# Fitting a minibinder to a MoaD/ThiS family protein

An exposed strand edge beside hydrophobic side chains poses a double problem: a partner has to satisfy polar backbone groups while covering a greasy surface. A 79-residue minibinder faced such a site on a MoaD/ThiS family protein from a Sphingobacteriaceae bacterium. The structures and binding effects described here, however plausible, were computed rather than measured.

Target sequence: MEDIRIDLYGVLAEIAGKQQLIYSNIKDIHSLKKKVNTNFPEMDAYNYIIAINNMIVHENVQIPLGSSIALMPPFSGG

Starting binder: MEIYRAFLIVVDLETGEQEIISPSKGDPFSFGYVEEENMKEFSSKEEAEKFMEELKEKLEKENPEYKLKLNIFIELIKQ

Computed backbone of the complex, before any changes:
């Protein structure tokens, strides 16, 4: 029953109007992205980067209980 | 062989402004556009974390008048 806290950085925080989201029943990255993009459709356009416990992930992985989650805008190219 | 990159998000706690920093191969303290091929690469997560903790400490020491929150992020990019 533990909530997942998601820190938002940059333009993502501006879109949401806050710096942290709190959701329940999020078990993997796919579920997290679905929830975020449903609540904030504008965020989907940014192809935001997701980190679990400060480690950037690019694939659907499980989110361990007690994890820190961060969403951030894509970094400049290279 | 694994290859890692690292990023630092700098948040000014008084203004809310944010900056994302990645060290470059030539000048790891350069704060500008860095092409992907010029971003500093690390051979392990631990090496990247140690470097970024030192960078974080340097920025805090050099900017004592600012109230900053600094967060380190690591990316595995593989060969």
């Amino acid at each position: 029953m533990e909530d997942i806290r998601i820190d938002l950085y940059g333009v993502l925080a501006e879109i949401a109007g806050k710096q942290q989201l709190i959701y329940s029943n999020i078990k993997d990255i796919h579920s997290l992205k679905k929830k975020v993009n449903t609540n904030f459709p504008e965020m989907d356009a940014y192809n935001y980067i997701i980190a679990i416990n400060n480690m950037i992930v690019h694939e659907n992985v499980q989110i361990p209980l007690g994890s820190s989650i961060a969403l951030m805008p894509p970094f400049s190219g290279g | 062989m694994e290859i890692y990159r690292a990023f630092l998000i700098v948040v000014d706690l008084e203004t809310g402004e944010q900056e994302i920093i990645s060290p470059s191969k030539g000048d790891p303290f350069s704060f500008g556009y860095v092409e992907e091929e010029n971003m500093k690469e690390f051979s392990s997560k631990e090496e990247a974390e140690k470097f970024m903790e030192e960078l974080k400490e340097k920025l805090e020491k050099e900017n004592p008048e600012y109230k900053l929150k600094l967060n380190i992020f690591i990316e595995l990019i593989k060969q």

In the starting design, the binder's third strand paired with the target through backbone hydrogen bonds from I74 to target N54 and I56. On either side, binder F73 lay against target Y9, A51, N54, I56, A70 and M72, and binder E75 met target I56 and hydrogen-bonded to target H58. Each mutant was made from the parent, the best design up to that point. All substitutions were in the binder, and target residues are identified as such.

1. The affinity of the Y33→W + E35→Y + E36→R + I72→T mutant was estimated to be lower than the parent's. Loop residue Y33 had rested on target S76 and G78, whereas tryptophan only grazed the serine. Position 72 also lost its backbone hydrogen bond to target N54.

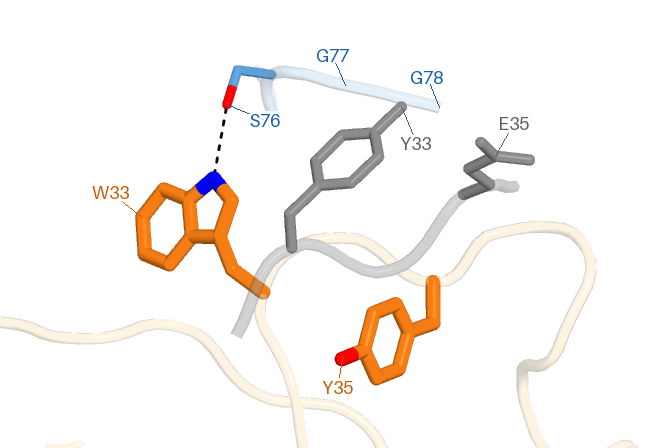
Y33→W and E35→Y near target S76, G77 and G78, with old side chains gray, new ones orange and target residues blue. Only one of the repeated predictions is pictured each time, with dashes for its possible hydrogen bonds; the description keeps to bonds found in a majority of the models.

2. With F7→V + E35→D + F73→E + E75→Y, the binder was expected to bind far less tightly. No reliable bound arrangement emerged, so new contacts could not be assigned. Placing a carboxylate on the largely nonpolar patch beneath F73 was a plausible cost.

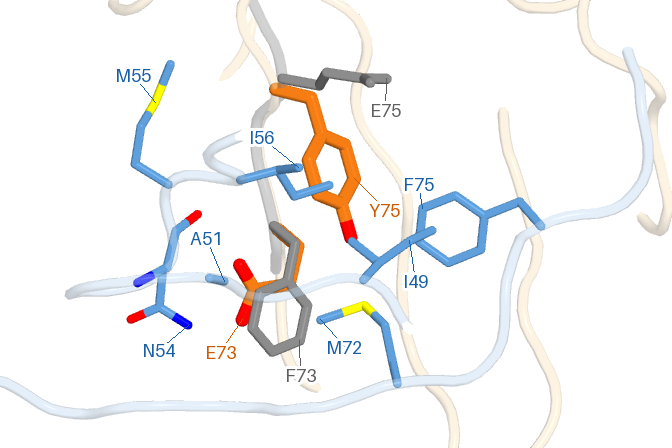
F73→E and E75→Y, overlaid on the parent's pose, near target A51, I56 and M72.

3. As a result of F7→L + V34→S + I72→Y + F73→H, predicted affinity fell sharply. In the first strand, L7 kept the contacts with target I56 and F75, but the smaller, more polar H73 no longer reached target Y9 or A70. Y72 also lacked the backbone bond to target N54.

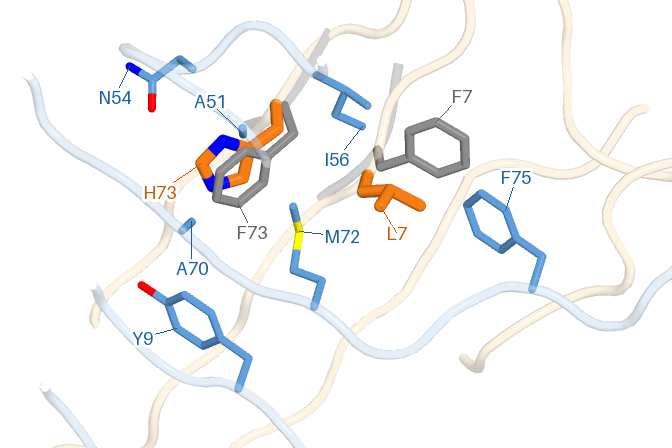
F73→H and F7→L beside target Y9, I56, A70 and F75.

4. If F7→N + K45→E + I74→V + E75→D was made, modelled binding was far poorer. V74 and D75 preserved their predecessors' contacts, but N7 lost target I56, and the I72 backbone bond disappeared. A small amide probably covered the hydrophobic surface less well than a phenyl ring.

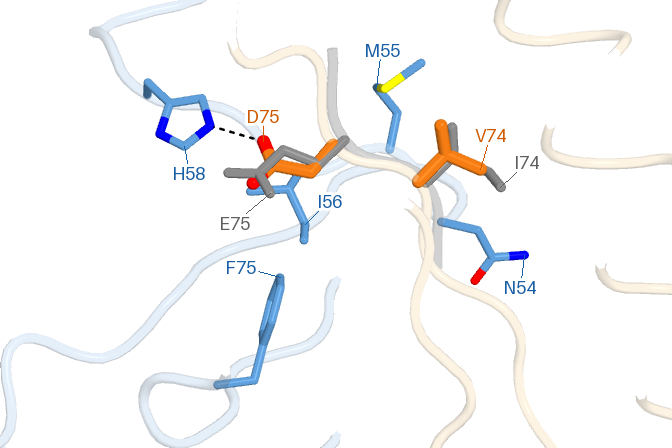
I74→V and E75→D beside target N54, M55, I56 and H58.

5. The model indicated that E35→D + E36→Q + I72→F + I74→K greatly weakened the interface. K74 retained the strand pairing, but F72 only brushed target N54 and the binder shifted position. A charged lysine may have been a poor neighbor for target M55.

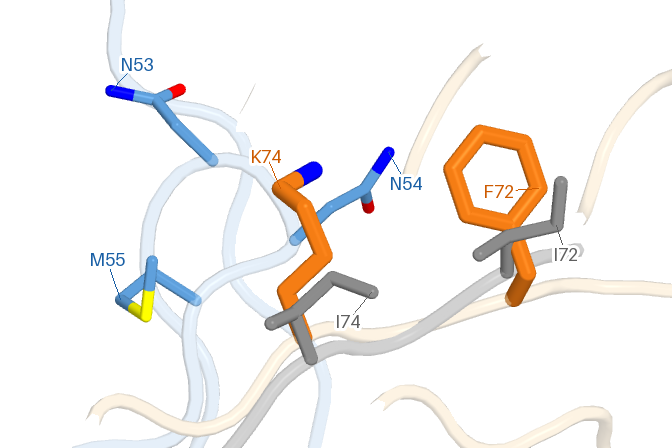
I74→K and I72→F beside target N53, N54 and M55.

6. Consider F7→L + Y33→F + E36→D + F73→L. Relative to the parent, predicted affinity was lowered. Neither leucine matched the reach of the ring it replaced: L73 gave up target Y9, A51 and A70, and L7 gave up target I56. The loop contacts of position 33 and the I72 backbone bond also went.

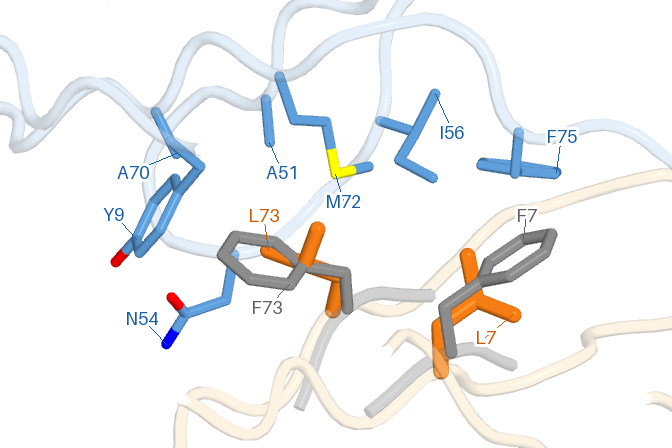
F73→L and F7→L near target Y9, A51, I56 and F75.

7. The affinity of the F7→W + Q18→F + F73→L + E75→Y mutant was estimated to be far below the parent's. Every substitution replaced an interface residue, and the complex was too uncertain for its contacts to explain the loss.

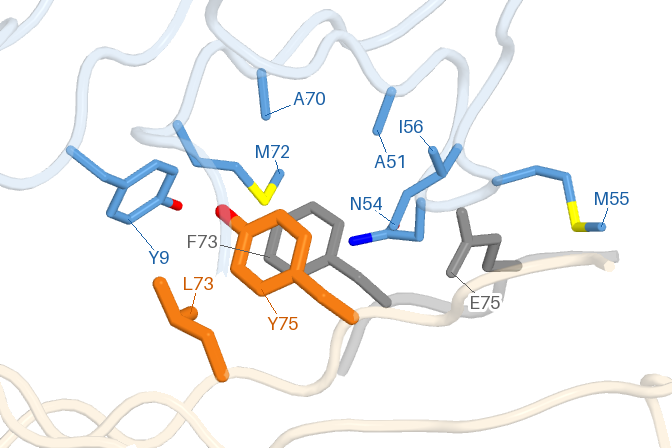
F73→L and E75→Y, overlaid on the parent's pose, near target Y9, I56 and M72.

8. With F7→W + Q18→E + E35→F + F73→M, the binder was expected to bind much less tightly. E18 kept glutamine's contacts, but W7 lost target I56, M73 lost target Y9, A51 and A70, and the I72 backbone bond broke. Hydrophobicity alone apparently could not replace shape.

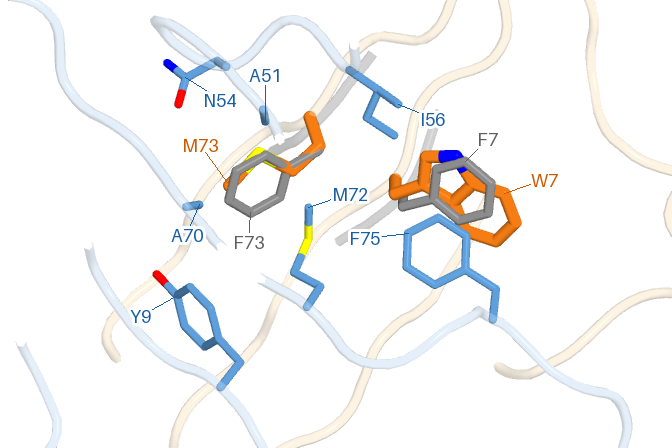
F73→M and F7→W near target Y9, I56, M72 and F75.

9. As a result of V11→D + E36→L + M39→L + L76→W, computed affinity decreased. Although L36 reached target F75, first-strand D11 scarcely met target Y9, against which valine had packed. Binder N71 also lost its hydrogen bond to that tyrosine.

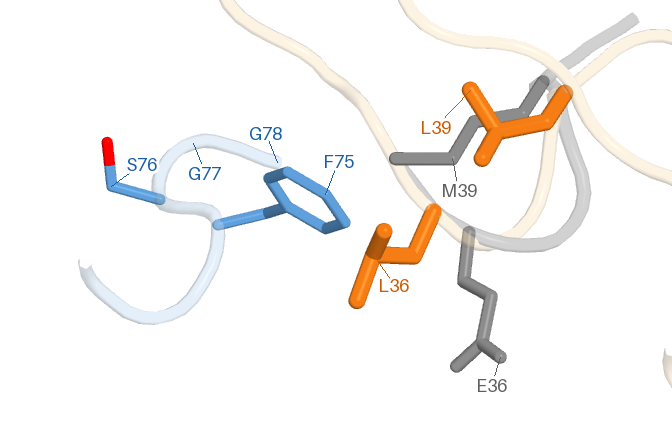
E36→L and M39→L near target F75, S76, G77 and G78.

10. If V11→W + I20→A + E36→Y + K45→Y was made, binding was predicted to be much poorer. W11 added target Q19, and binder I9, V34 and Y36 gained target F75. These additions perhaps failed to offset a smaller side chain at second-strand position 20 and the loss of the I72 backbone bond.

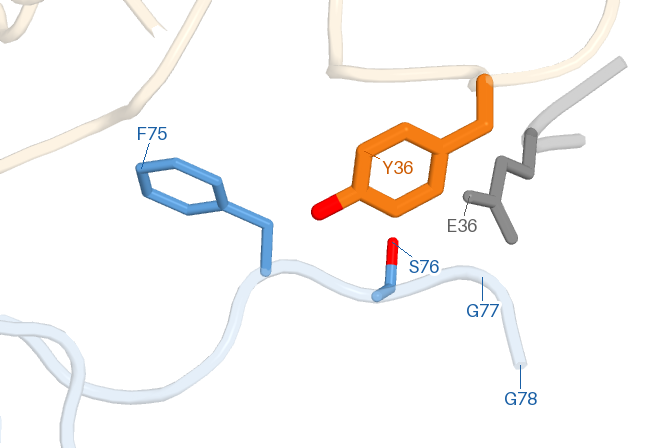
E36→Y near target F75, S76, G77 and G78.

11. In the model, M39→A + K45→Q + N71→M + E75→R severely weakened the interface. The binder could not be placed with confidence. Methionine lacked the amide with which N71 had bonded to target Y9, and arginine reversed the charge beside target H58, so either might have contributed.

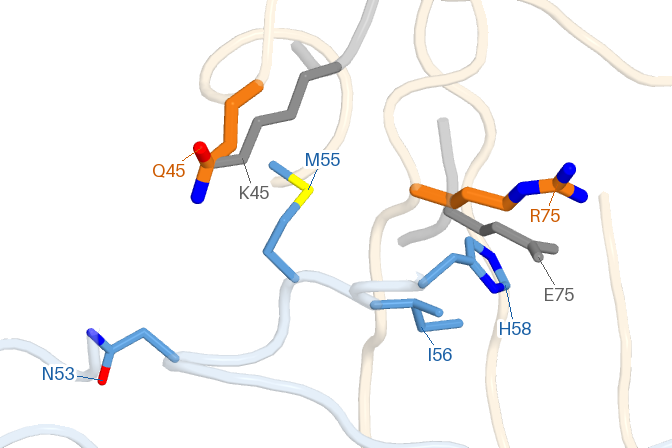
E75→R and K45→Q near target M55, I56 and H58.

12. Consider F7→I + V34→H + F73→Y + E75→M. Predicted affinity dropped below the parent's. Y73 kept the ring's contacts and added a hydrogen bond to target Y9. However, M75 lost the bond to target H58, I7 lost target I56, and I20 left target F75.

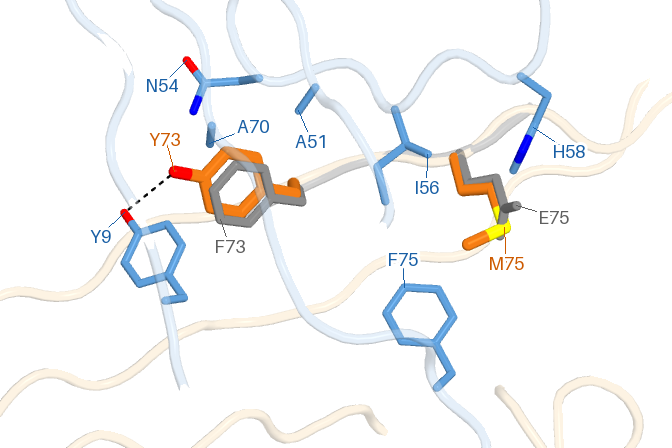
F73→Y and E75→M beside target Y9, I56, H58 and F75.

13. The affinity of the Q18→H + I20→Y + K50→A + N71→D mutant was estimated to be higher than the parent's. Y20 still lay against target F75 and now hydrogen-bonded to the backbone of target P73, a double role suited to a ring bearing a hydroxyl. H18 exchanged target Y9 and G10 for target P73, while D71 kept the bond to target Y9 and added packing. Position 50 had no stable contact before or after. No single substitution could be credited, and all were carried forward in the new parent.

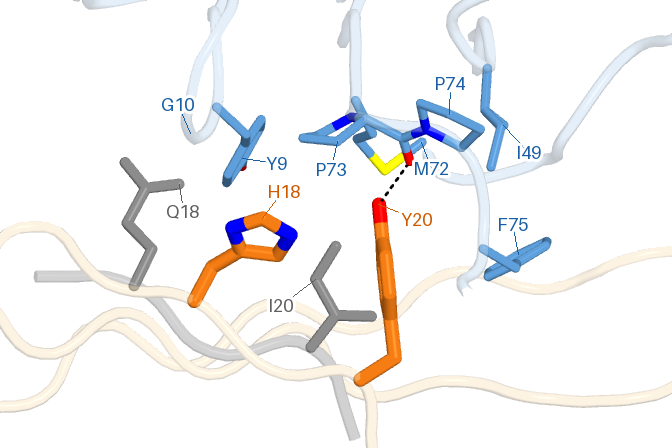
I20→Y and Q18→H beside target Y9, G10, P73 and F75.

14. With I9→A + Y33→E + E35→A + K45→P, the binder was expected to bind less tightly than this new parent. A9 still met target Y9, but packing against target M55 faded at both position 45 and Y4. Proline may have distorted the binder's helix.

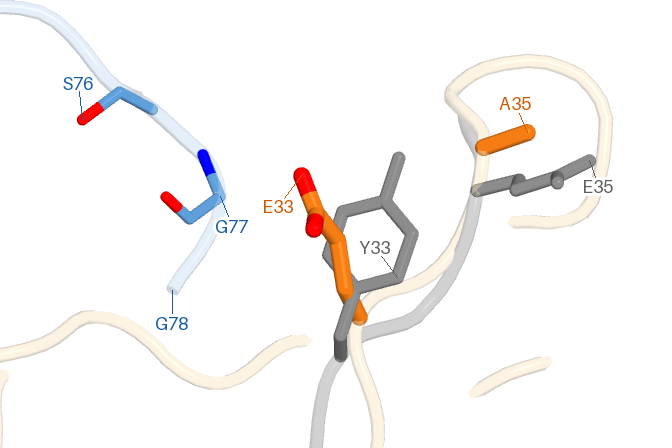
Y33→E and E35→A near target S76, G77 and G78.

15. As a result of Y33→N + K45→F + E49→S + D71→F, predicted affinity decreased steeply. F45 and F71 maintained packing, but hydrogen bonds vanished from helix position 49 to target N54 and from position 71 to target Y9. These target side chains seemed to need polar partners.

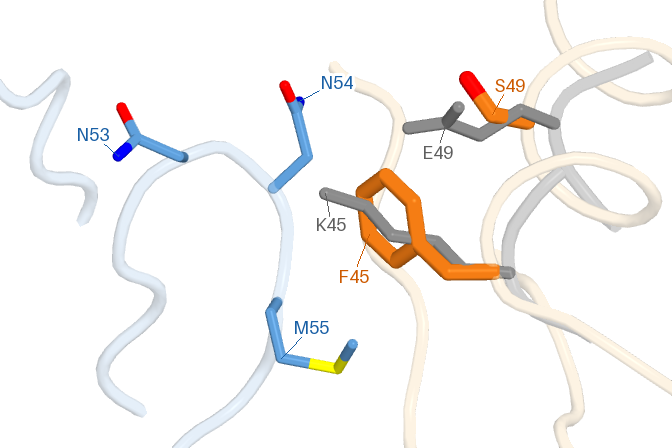
K45→F and E49→S beside target N53, N54 and M55.

16. If Y33→F + F73→Y + E75→K + L76→Q was made, modelled binding was poorer. Y73 again bonded to target Y9, though it lost target I56. K75 touched target H58 without the former hydrogen bond, perhaps because lysine could not act as an acceptor.

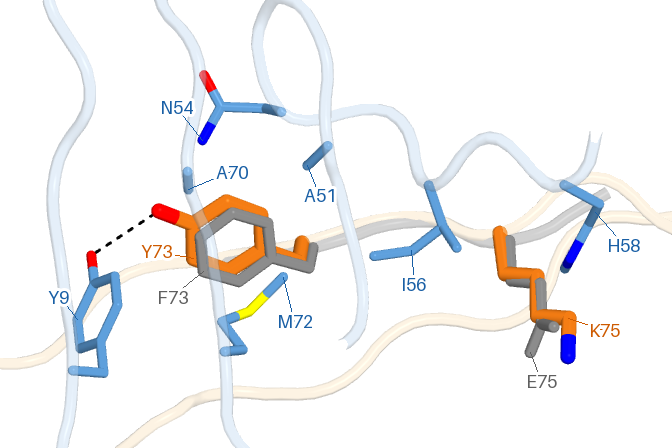
F73→Y and E75→K beside target Y9, I56 and H58.

17. The model indicated that I9→V + H18→Q + Y33→P + D71→N weakened the interface. Q18 returned from target P73 to target Y9 and G10, and N71 kept its hydrogen bond but lost its packing. Since Y20 remained, H18 or D71 may have mattered too, although the other substitutions clouded the comparison.

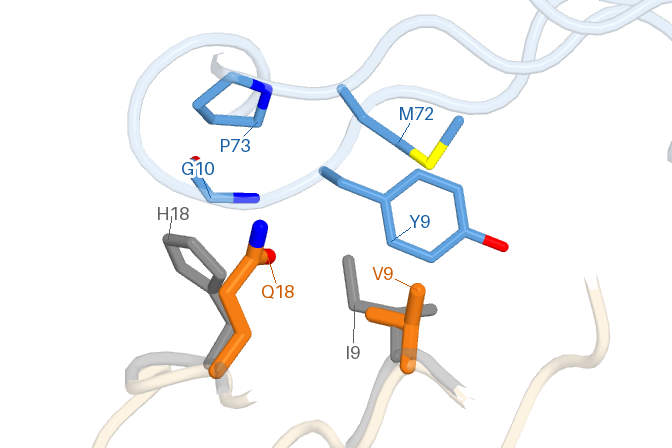
H18→Q and I9→V beside target Y9, G10, M72 and P73.

18. Consider G26→E + N38→D + F51→H + K67→N. Relative to the parent, predicted affinity was raised, and this mutant became the parent. None of these loop and helix positions touched the target consistently before or after, so contacts did not explain the gain.

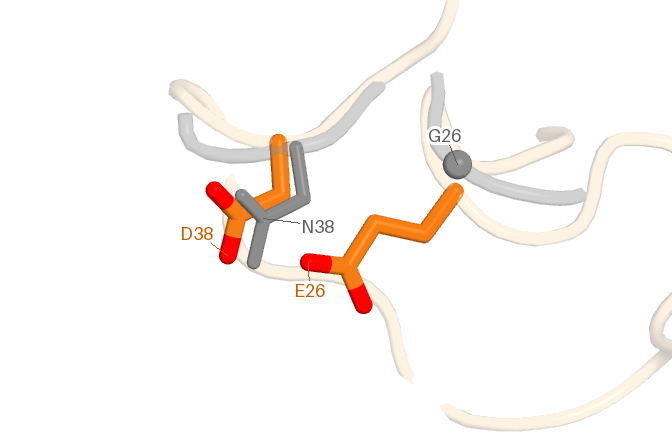
G26→E and N38→D, with no target residue near enough to draw.

19. The affinity of the F7→L + Y20→T + I72→Y + E75→D mutant was estimated to be lower than the parent's. D75 still bonded to target H58, but the short T20 lost the bond to the backbone of target P73. H18 also left that proline, and L7 lost target I56.

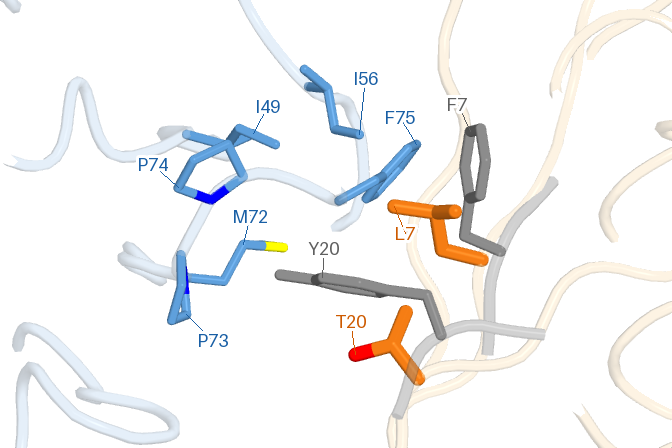
Y20→T and F7→L near target I56, P73 and F75.

The best design overall was mutant 18, which combined Q18→H + I20→Y + K50→A + N71→D with G26→E + N38→D + F51→H + K67→N. It had a confidently modelled interface and was predicted to bind better than the starting design.

Final binder: MEIYRAFLIVVDLETGEHEYISPSKEDPFSFGYVEEEDMKEFSSKEEAEAHMEELKEKLEKENPEYNLKLDIFIELIKQ

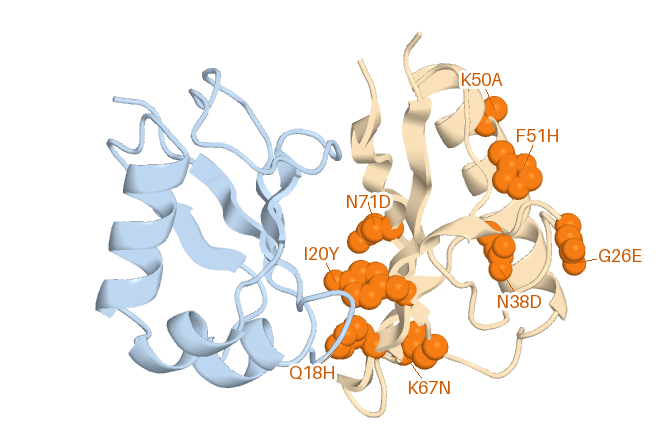
The final complex, with the target pale blue, the binder pale orange and side chains that differ from the start as orange spheres.

The predictions favored a binder strand paired with target N54 and I56, with isoleucine at position 74 against target M55 and phenylalanine at 73 spanning the patch around target Y9, A51, A70 and M72. Around this core, they favored phenylalanine at 7 to bridge target I56 and F75, tyrosine at 20 and histidine at 18 to engage target P73, and Y4 and K45 to cover target M55. Carboxylates at 49, 71 and 75 supplied hydrogen bonds to target N54, Y9 and H58, respectively.

The predictions disfavored mutants with a smaller, flexible or charged side chain at 73, any tested replacement of F7 or E75, lysine at 74, proline at 45, or a nonpolar residue at 71. Because substitutions always came in groups, each preference remained an inference, but extra contacts generally did not compensate when established packing or hydrogen bonds were lost.